# Nanobody substitutions against an Azospirillaceae inclusion body protein

Target, an inclusion body protein from Azospirillaceae: MSTIDIDVVIDTQAVQGLALNPNNSSSNPLPIGHNYAYMITQPKYTISGQATGDLTIRAQEDDVVRWWTVSLYADQRVYAIVYNITKIYSTDPTVITDFIYSTHAQSIPIPNAGNFTQYTMKNEDVSYIQANVEATGSESYGVSFYLVQINADGSNSVVGYYNWDPKITVNN

Starting nanobody, numbered sequentially along the chain: QVQLQESGGGLVQAGGSLRLSCAASGSIDDDGFVTWYRQAPGKQREWVATMRRYGELFYASSVEGRFTLSRDNAKNTVYLQMNSLKPEDTAVYYCNLDKDGEEYWGQGTQVTVSS

Computed backbone of the complex, before any changes:
């Protein structure tokens, strides 16, 4: 049993350029294509599609897959939050199941201003979504995320809700 | 390397119909993700309809029941049948293809609905 971590890097600037559907909400996200996110994992788990929206992993039954979001841009006024990973096509085999949405506190080292050879520990909340690999096969699953804008006055607002359908293929 | 060409726009009276075509120079039926957008003057581009994997169809609520996506695999063409047209459907309509990690846009076709 292995734990396979997938970094979901979202191109928040490109996503912001998209016009929203009417009544855009967490239950009615804008369907988007596969060129707005980059899904990255270790080479040993990659069959194809490394750093694309259609990553194909090499896994075995009883493996755990975890998705977490990192920003493509260091100077952040817009953050992406993946809020849902689901089965969407009944005609696909059920490859991943038992989704768990996790948020937990973690103490992480942050480099000191003016001297990056030293660090200070900071408590941060970290989050991910995980699933179990139940079977071999290929499944197109849904990934839903939203963008939060940090405004110049320190307030924040939701920009929009978005969804795409990457593919996972689990070979023996 | 895929080129898209929209056609079928024009002037039509309210309540009328038009059929838009999006012809691709290559195959669009594998993992192709085809979307129609529209943009009225002075407005942001609006999502209209999407064909996802396996031919699954999604429509904006403003067009559901009036617009229908379909495709002809032999011609590598996706169609948007627009019925019961309203003046608020007036816009330039754009076809977008997302395939093999690449995104392709057509040049757009004008639809004008008079009352």
């Amino acid at each position: 049993m292995s734990t396979i971590d997938i970094d979901v890097v979202i191109d928040t600037q490109a996503v912001q350029g998209l016009a929203l559907n009417p009544n855009n909400s967490s239950s009615n996200p804008l369907p988007i294509g596969h060129n707005y996110a980059y899904m990255i994992t270790q080479p040993k788990y990659t069959i194809s599609g490394q750093a694309t929206g259609d990553l194909t992993i090499r896994a075995q039954e009883d493996d755990v897959v975890r998705w977490w979001t990192v920003s493509l841009y260091a100077d952040q006024r817009v953050y992406a939050i993946v809020y849902n990973i689901t089965k969407i096509y009944s005609t696909d085999p059920t490859v991943i199941t038992d989704f768990i949405y996790s948020t937990h506190a973690q103490s992480i080292p942050i480099p000191n201003a003016g001297n990056f050879t030293q660090y200070t520990m900071k408590n941060e909340d970290v989050s991910y979504i995980q699933a179990n690999v139940e079977a071999t096969g290929s499944e197109s699953y849904g990934v839903s995320f939203y963008l939060v804008q940090i405004n110049a006055d320190g307030s924040n607002s939701v920009v929009g809700y978005y969804n795409w359908d990457p593919k996972i293929t689990v070979n023996n | 390397q895929v080129q898209l060409q929209e056609s079928g726009g024009g002037l039509v009276q309210a309540g009328g119909s038009l059929r838009l075509s999006c012809a691709a120079s290559g195959s669009i039926d594998d993992d192709g993700f085809v979307t129609w957008y529209r943009q009225a003057p002075g407005k942001q581009r609006e999502w209209v309809a999407t064909m996802r994997r396996y031919g699954e169809l999604f429509y904006a609520s403003s067009v559901e029941g009036r617009f229908t996506l379909s495709r002809d695999n032999a011609k590598n063409t996706v169609y948007l049948q627009m019925n019961s047209l309203k003046p608020e459907d007036t816009a330039v309509y754009y076809c977008n293809l997302d395939k093999d990690g690449e995104e392709y846009w057509g040049q757009g076709t004008q639809v004008t609905v008079s009352s």

All structures and binding effects here are computed predictions, not experimental findings.

Variant 1. With Asp98→Glu in CDR3, the binder was predicted to bind much better. Aspartate had hydrogen-bonded to target Asn35 and the His34 backbone, while glutamate, a carbon longer, instead lay against target Tyr36 and hydrogen-bonded to it. The extra reach probably suited this loop, although other contacts shifted too: binder Glu56 gained a hydrogen bond to target Tyr89, and binder Arg53 lost its salt bridge to target Asp165. This variant became the running best.

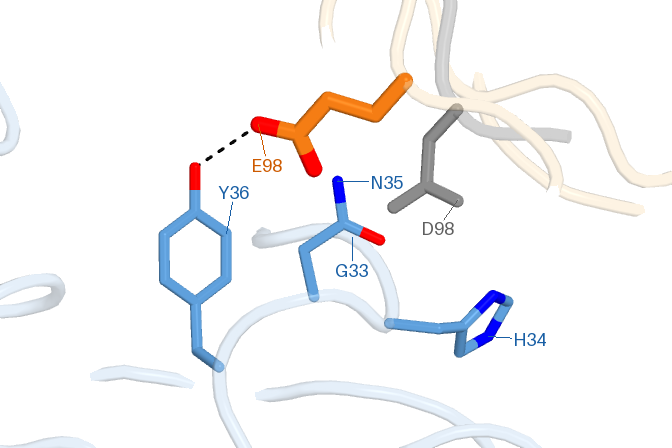
Asp98→Glu near target Gly33, His34, Asn35 and Tyr36, with the old side chain gray, the new one orange and target residues blue. Each close-up shows one of several predicted models, with close polar atoms joined by dashes; only those that persist from model to model count as bonds in the text.

Variant 2. Glu56→Arg in CDR2 seemed, in the prediction, to hurt binding badly. Arginine still rested on target Tyr89, but the hydrogen bonds to it from both this position and binder Arg52 disappeared. The tyrosine hydroxyl may prefer an acceptor here, which arginine cannot supply. Glu56 stayed.

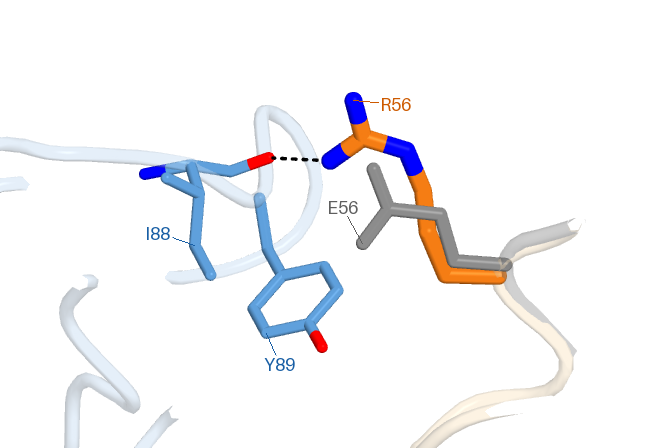
Glu56→Arg beside target Ile88 and Tyr89.

Variant 3. For Arg52→Ile in CDR2, the computed verdict was strongly destabilizing for binding. Arginine had hydrogen-bonded to target Tyr89 and Asn163, which a hydrocarbon side chain cannot do. The variant could not be placed reliably on the target and was dropped.

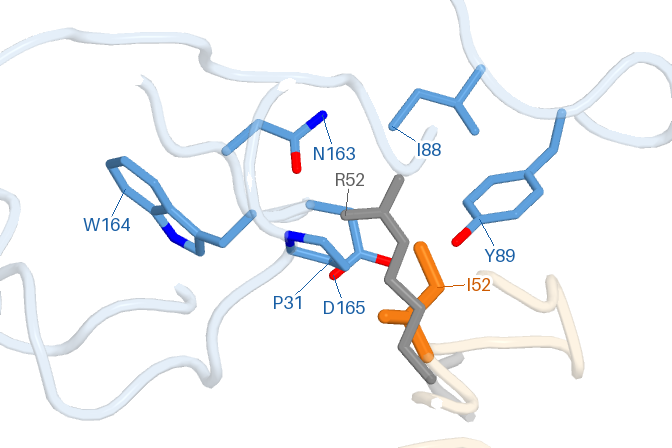
Arg52→Ile near target Tyr89, Asn163 and Asp165.

Variant 4. Given Tyr54→Leu in CDR2, predicted binding fell sharply. Tyrosine had touched target Tyr89 and Asp92, hydrogen-bonding to the latter. Leucine kept only the Tyr89 contact, and binder Arg52 lost its bond to that residue. Hydrophobic bulk apparently could not replace a ring tipped with a hydroxyl, and Tyr54 was retained.

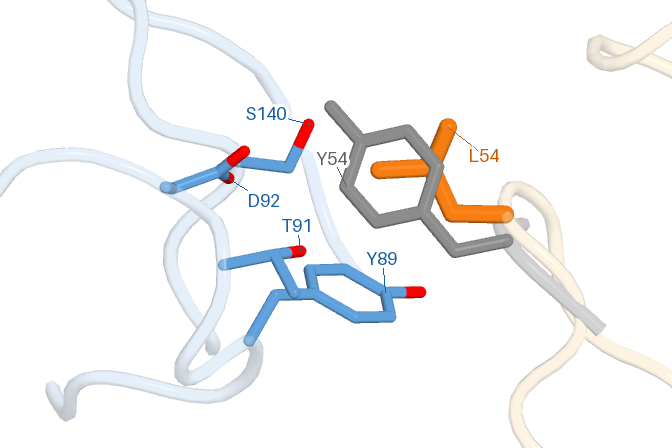
Tyr54→Leu beside target Tyr89 and Asp92.

Variant 5. With Phe33→Tyr in CDR1, the binder was expected to bind much worse. Phenylalanine had covered target Pro31, Ile32 and Gly33. Tyrosine left the first two and hydrogen-bonded to target Asp165, while binder Arg52 and Glu56 lost their bonds to target Tyr89. The hydroxyl may have drawn the ring off its nonpolar seat. The running best was unchanged.

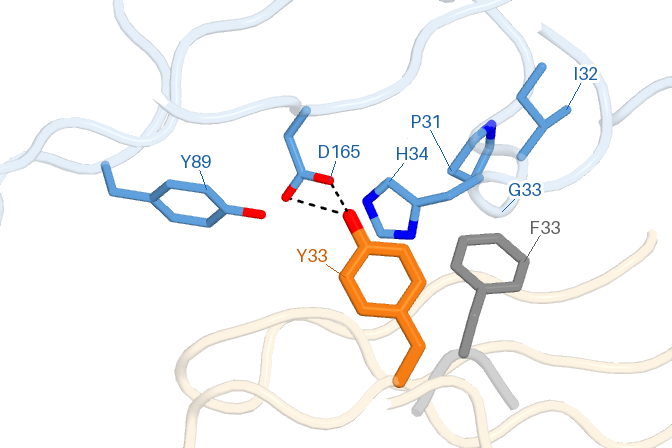
Phe33→Tyr near target Pro31, Ile32, Gly33, His34 and Asp165.

Variant 6. Arg52→Ser in CDR2 appeared very harmful to modelled binding, and no dependable bound arrangement emerged. Serine can form hydrogen bonds, but is probably too short to span target Tyr89 and Asn163 as arginine did. It was not adopted.

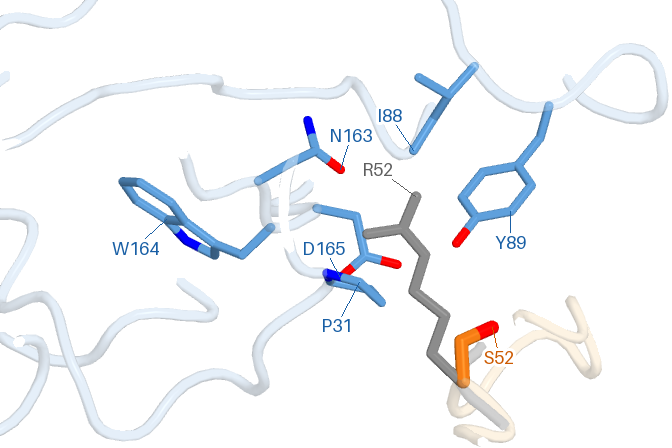
Arg52→Ser laid onto the earlier design's pose, near target Tyr89, Asn163 and Asp165.

Variant 7. The prediction for Asp31→Lys in CDR1 was a large loss of binding. Aspartate had sat near the like charge of target Asp54, yet lysine found no lasting partner. Hydrogen bonds from binder Arg52, Arg53 and Tyr54 to target Tyr89, Ser140 and Asp92, respectively, were lost. The contacts at position 31 itself did not explain the result, and Asp31 stayed.

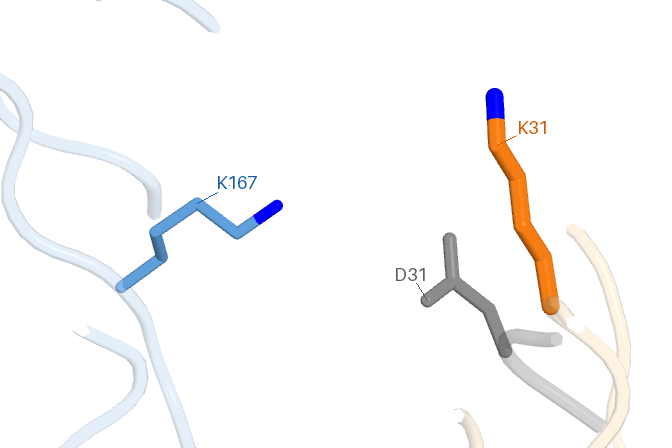
Asp31→Lys near target Lys167.

Variant 8. Given Glu98→Gln in CDR3, computed binding dropped. Glutamine gave up the hydrogen bond and packing with target Tyr36 and merely leaned on target Asn35. Since glutamine matches glutamate's length and aspartate its charge, this position seemed to need both properties together. Glu98 was kept.

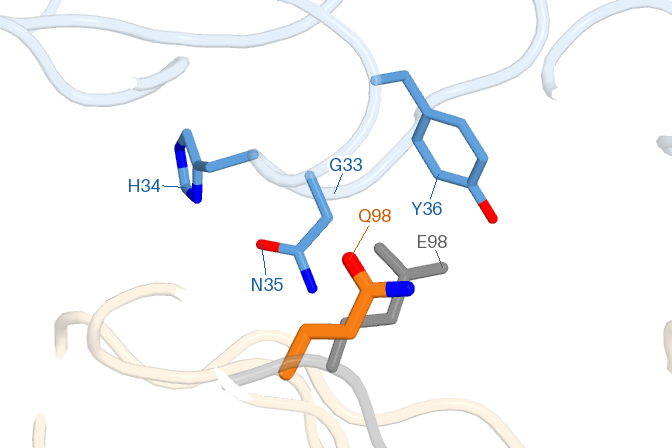
Glu98→Gln beside target Gly33, His34, Asn35 and Tyr36.

Variant 9. With Phe33→Asn in CDR1, the binder was predicted to bind far less well. Its position on the target became uncertain, leaving no new contacts to interpret. A small polar amide was presumably a poor substitute for the ring over target Pro31, Ile32 and Gly33, and it was set aside.

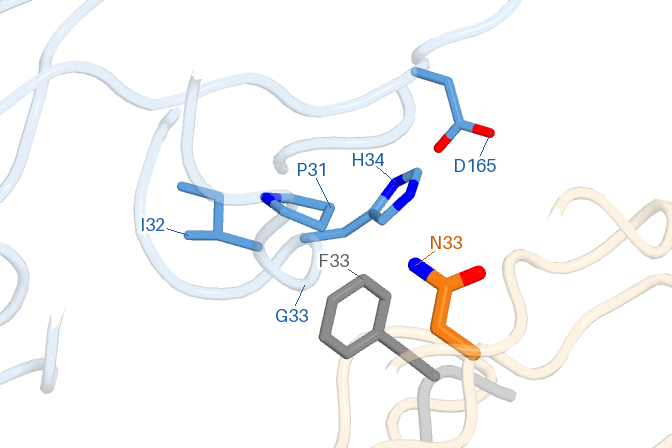
Asp165, Pro31, Ile32 and Gly33 of the target around the Phe33→Asn substitution.

Variant 10. Asp31→Val in CDR1 looked strongly unfavorable for predicted binding. Valine removed the like-charge pairing with target Asp54 but made no consistent contact, and the same CDR2 hydrogen bonds vanished as with lysine. Aspartate may therefore help indirectly, perhaps by positioning the neighboring loop. It remained in the running best.

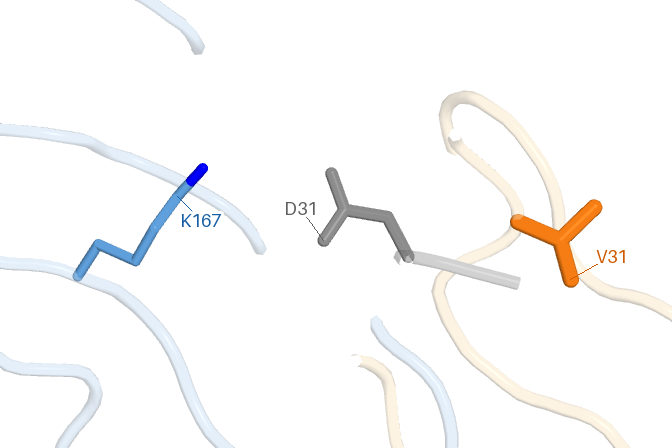
Asp31→Val near target Lys167.

Variant 11. For Phe33→Trp in CDR1, the modelled effect on binding was heavily destabilizing. Tryptophan kept phenylalanine's contacts and added target His34 and Trp164. However, binder Thr50 left target Pro31, and binder Glu56 lost its bond to target Tyr89. The larger ring may have displaced its neighbors, so touching more of the target was no advantage. Phe33 stayed.

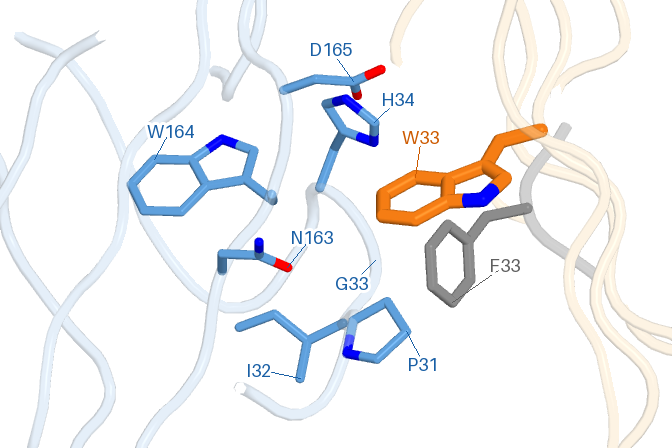
Phe33→Trp among target Pro31, Ile32, Gly33, His34 and Trp164.

Variant 12. Given Glu102→Gly in CDR3, predicted binding rose. Both residues hydrogen-bonded to target Asn35 through their own backbone, so the contacts did not account for the gain. Glycine may have let the loop settle more comfortably. This variant, which also carried Glu98, became the running best.

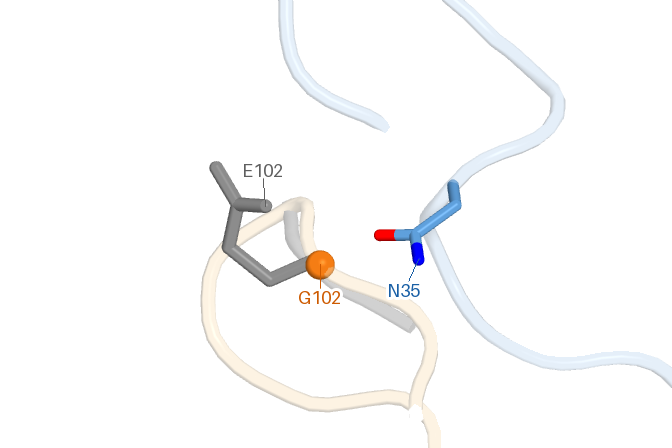
Glu102→Gly beside target Asn35.

Variant 13. With Arg53→Ser in CDR2, the binder was expected to bind much more weakly. Arginine had formed a salt bridge with target Asp54 and hydrogen bonds to target Ser140 and the Asp165 backbone, despite lying against the positive target Lys167. Serine probably lacked the charge and reach for this role. No trustworthy complex was obtained, and Arg53 was retained.

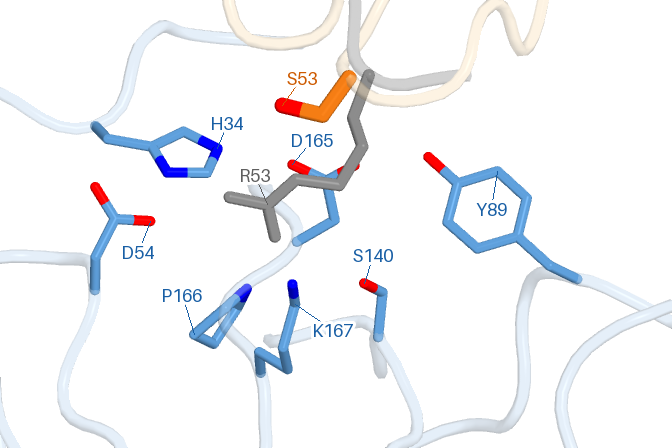
Arg53→Ser near target Asp54, Ser140, Asp165 and Lys167.

Variant 14. Arg52→Trp in CDR2 seemed to damage computed binding severely. Tryptophan spread over target Pro31, Ile88, Asn163, Trp164 and Asp165 and hydrogen-bonded to the Ile32 backbone, but lost arginine's bonds to target Tyr89 and Asn163. Binder Phe33, Arg53 and Tyr54 also lost contacts. Broad packing apparently could not replace the polar links, and the variant was dropped.

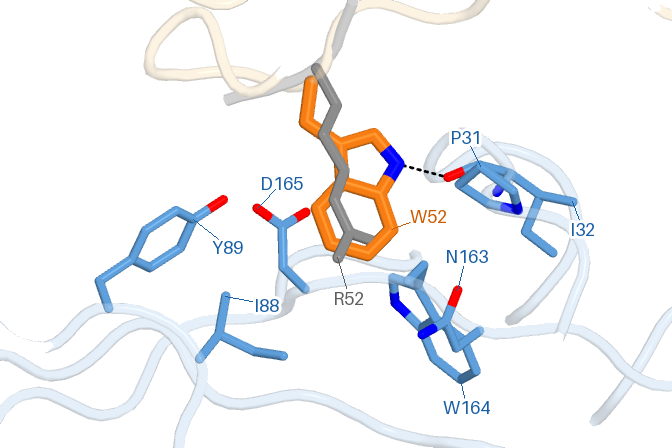
Arg52→Trp among target Pro31, Ile32, Ile88, Tyr89, Asn163, Trp164 and Asp165.

Variant 15. The predicted verdict on Arg52→Leu in CDR2 was markedly destabilizing for binding. As with isoleucine and serine, the binder found no convincing placement. Together, the substitutions here suggested that target Tyr89 and Asn163 call for a long, flexible hydrogen-bond donor. Arg52 stayed.

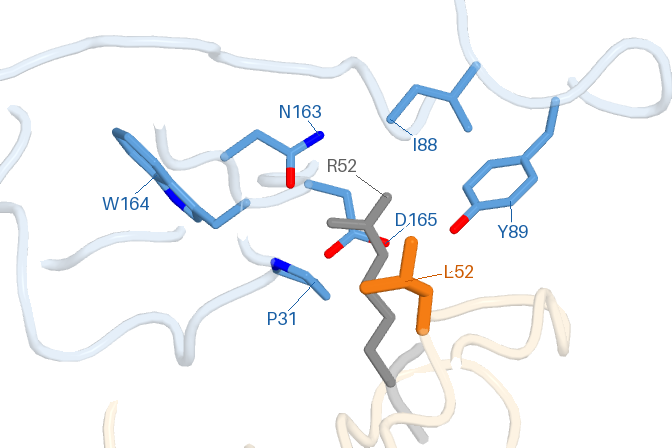
Arg52→Leu near target Tyr89, Asn163 and Asp165.

Variant 16. Given Gly102→Arg in CDR3, modelled binding dropped steeply. The backbone hydrogen bond to target Asn35 disappeared, and arginine only grazed that residue. Glycine had outperformed long side chains of either charge, suggesting that small size or backbone freedom mattered here. Gly102 was kept.

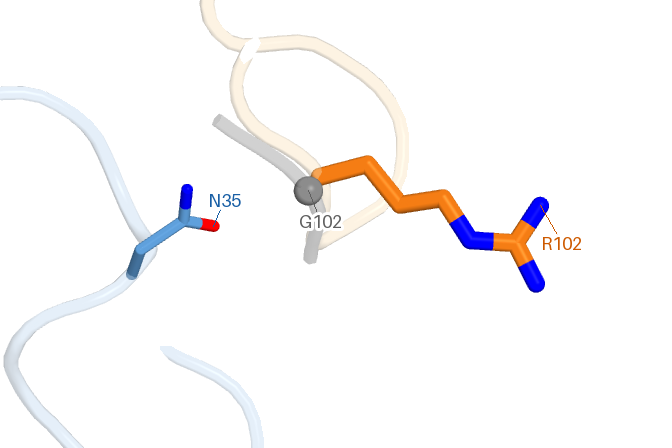
Gly102→Arg beside target Asn35.

The best design overall was variant 12, carrying Asp98→Glu and Glu102→Gly. It was predicted to bind far better than the starting nanobody, with a confidently modelled interface.

Final sequence: QVQLQESGGGLVQAGGSLRLSCAASGSIDDDGFVTWYRQAPGKQREWVATMRRYGELFYASSVEGRFTLSRDNAKNTVYLQMNSLKPEDTAVYYCNLEKDGGEYWGQGTQVTVSS

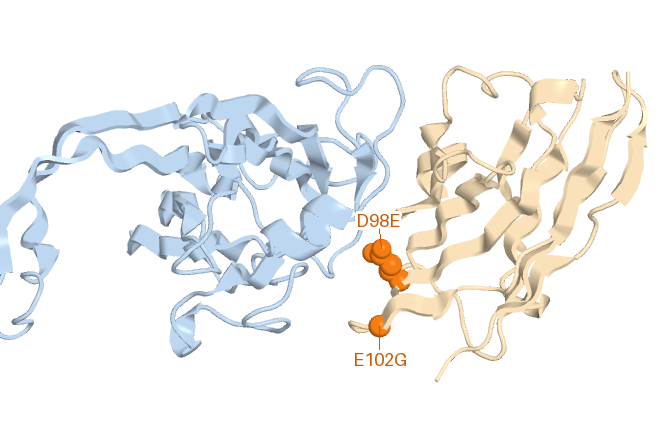
The whole final complex, with the target pale blue, the binder pale orange and the side chains that differ from the start as orange spheres.

For this target, the predictions favored a polar network from the binder's CDR2: Arg52 reaching target Tyr89 and Asn163, Arg53 pairing with target Asp54, Tyr54 bonding to target Asp92, and Glu56 bonding to target Tyr89. In CDR1, they favored a plain phenyl ring at position 33 over target Pro31, Ile32 and Gly33, and aspartate at 31 for reasons that remained unclear. In CDR3, they favored an acid at 98 long enough to reach target Tyr36, and glycine at 102 with its backbone bonded to target Asn35. Binder Tyr37, Trp47, Thr50, Phe58 and Ala60 added packing along the target stretch from Ala19 to Pro31, but were not varied.

The predictions argued against shortening the CDR2 arginines, trading polar links for hydrophobic bulk, reversing the charge at binder position 56, neutralizing 31 or 98, making 33 larger or more polar, and placing a long side chain at 102. New contacts were generally a poor bargain when they came at the expense of the CDR2 hydrogen bonds to target Tyr89.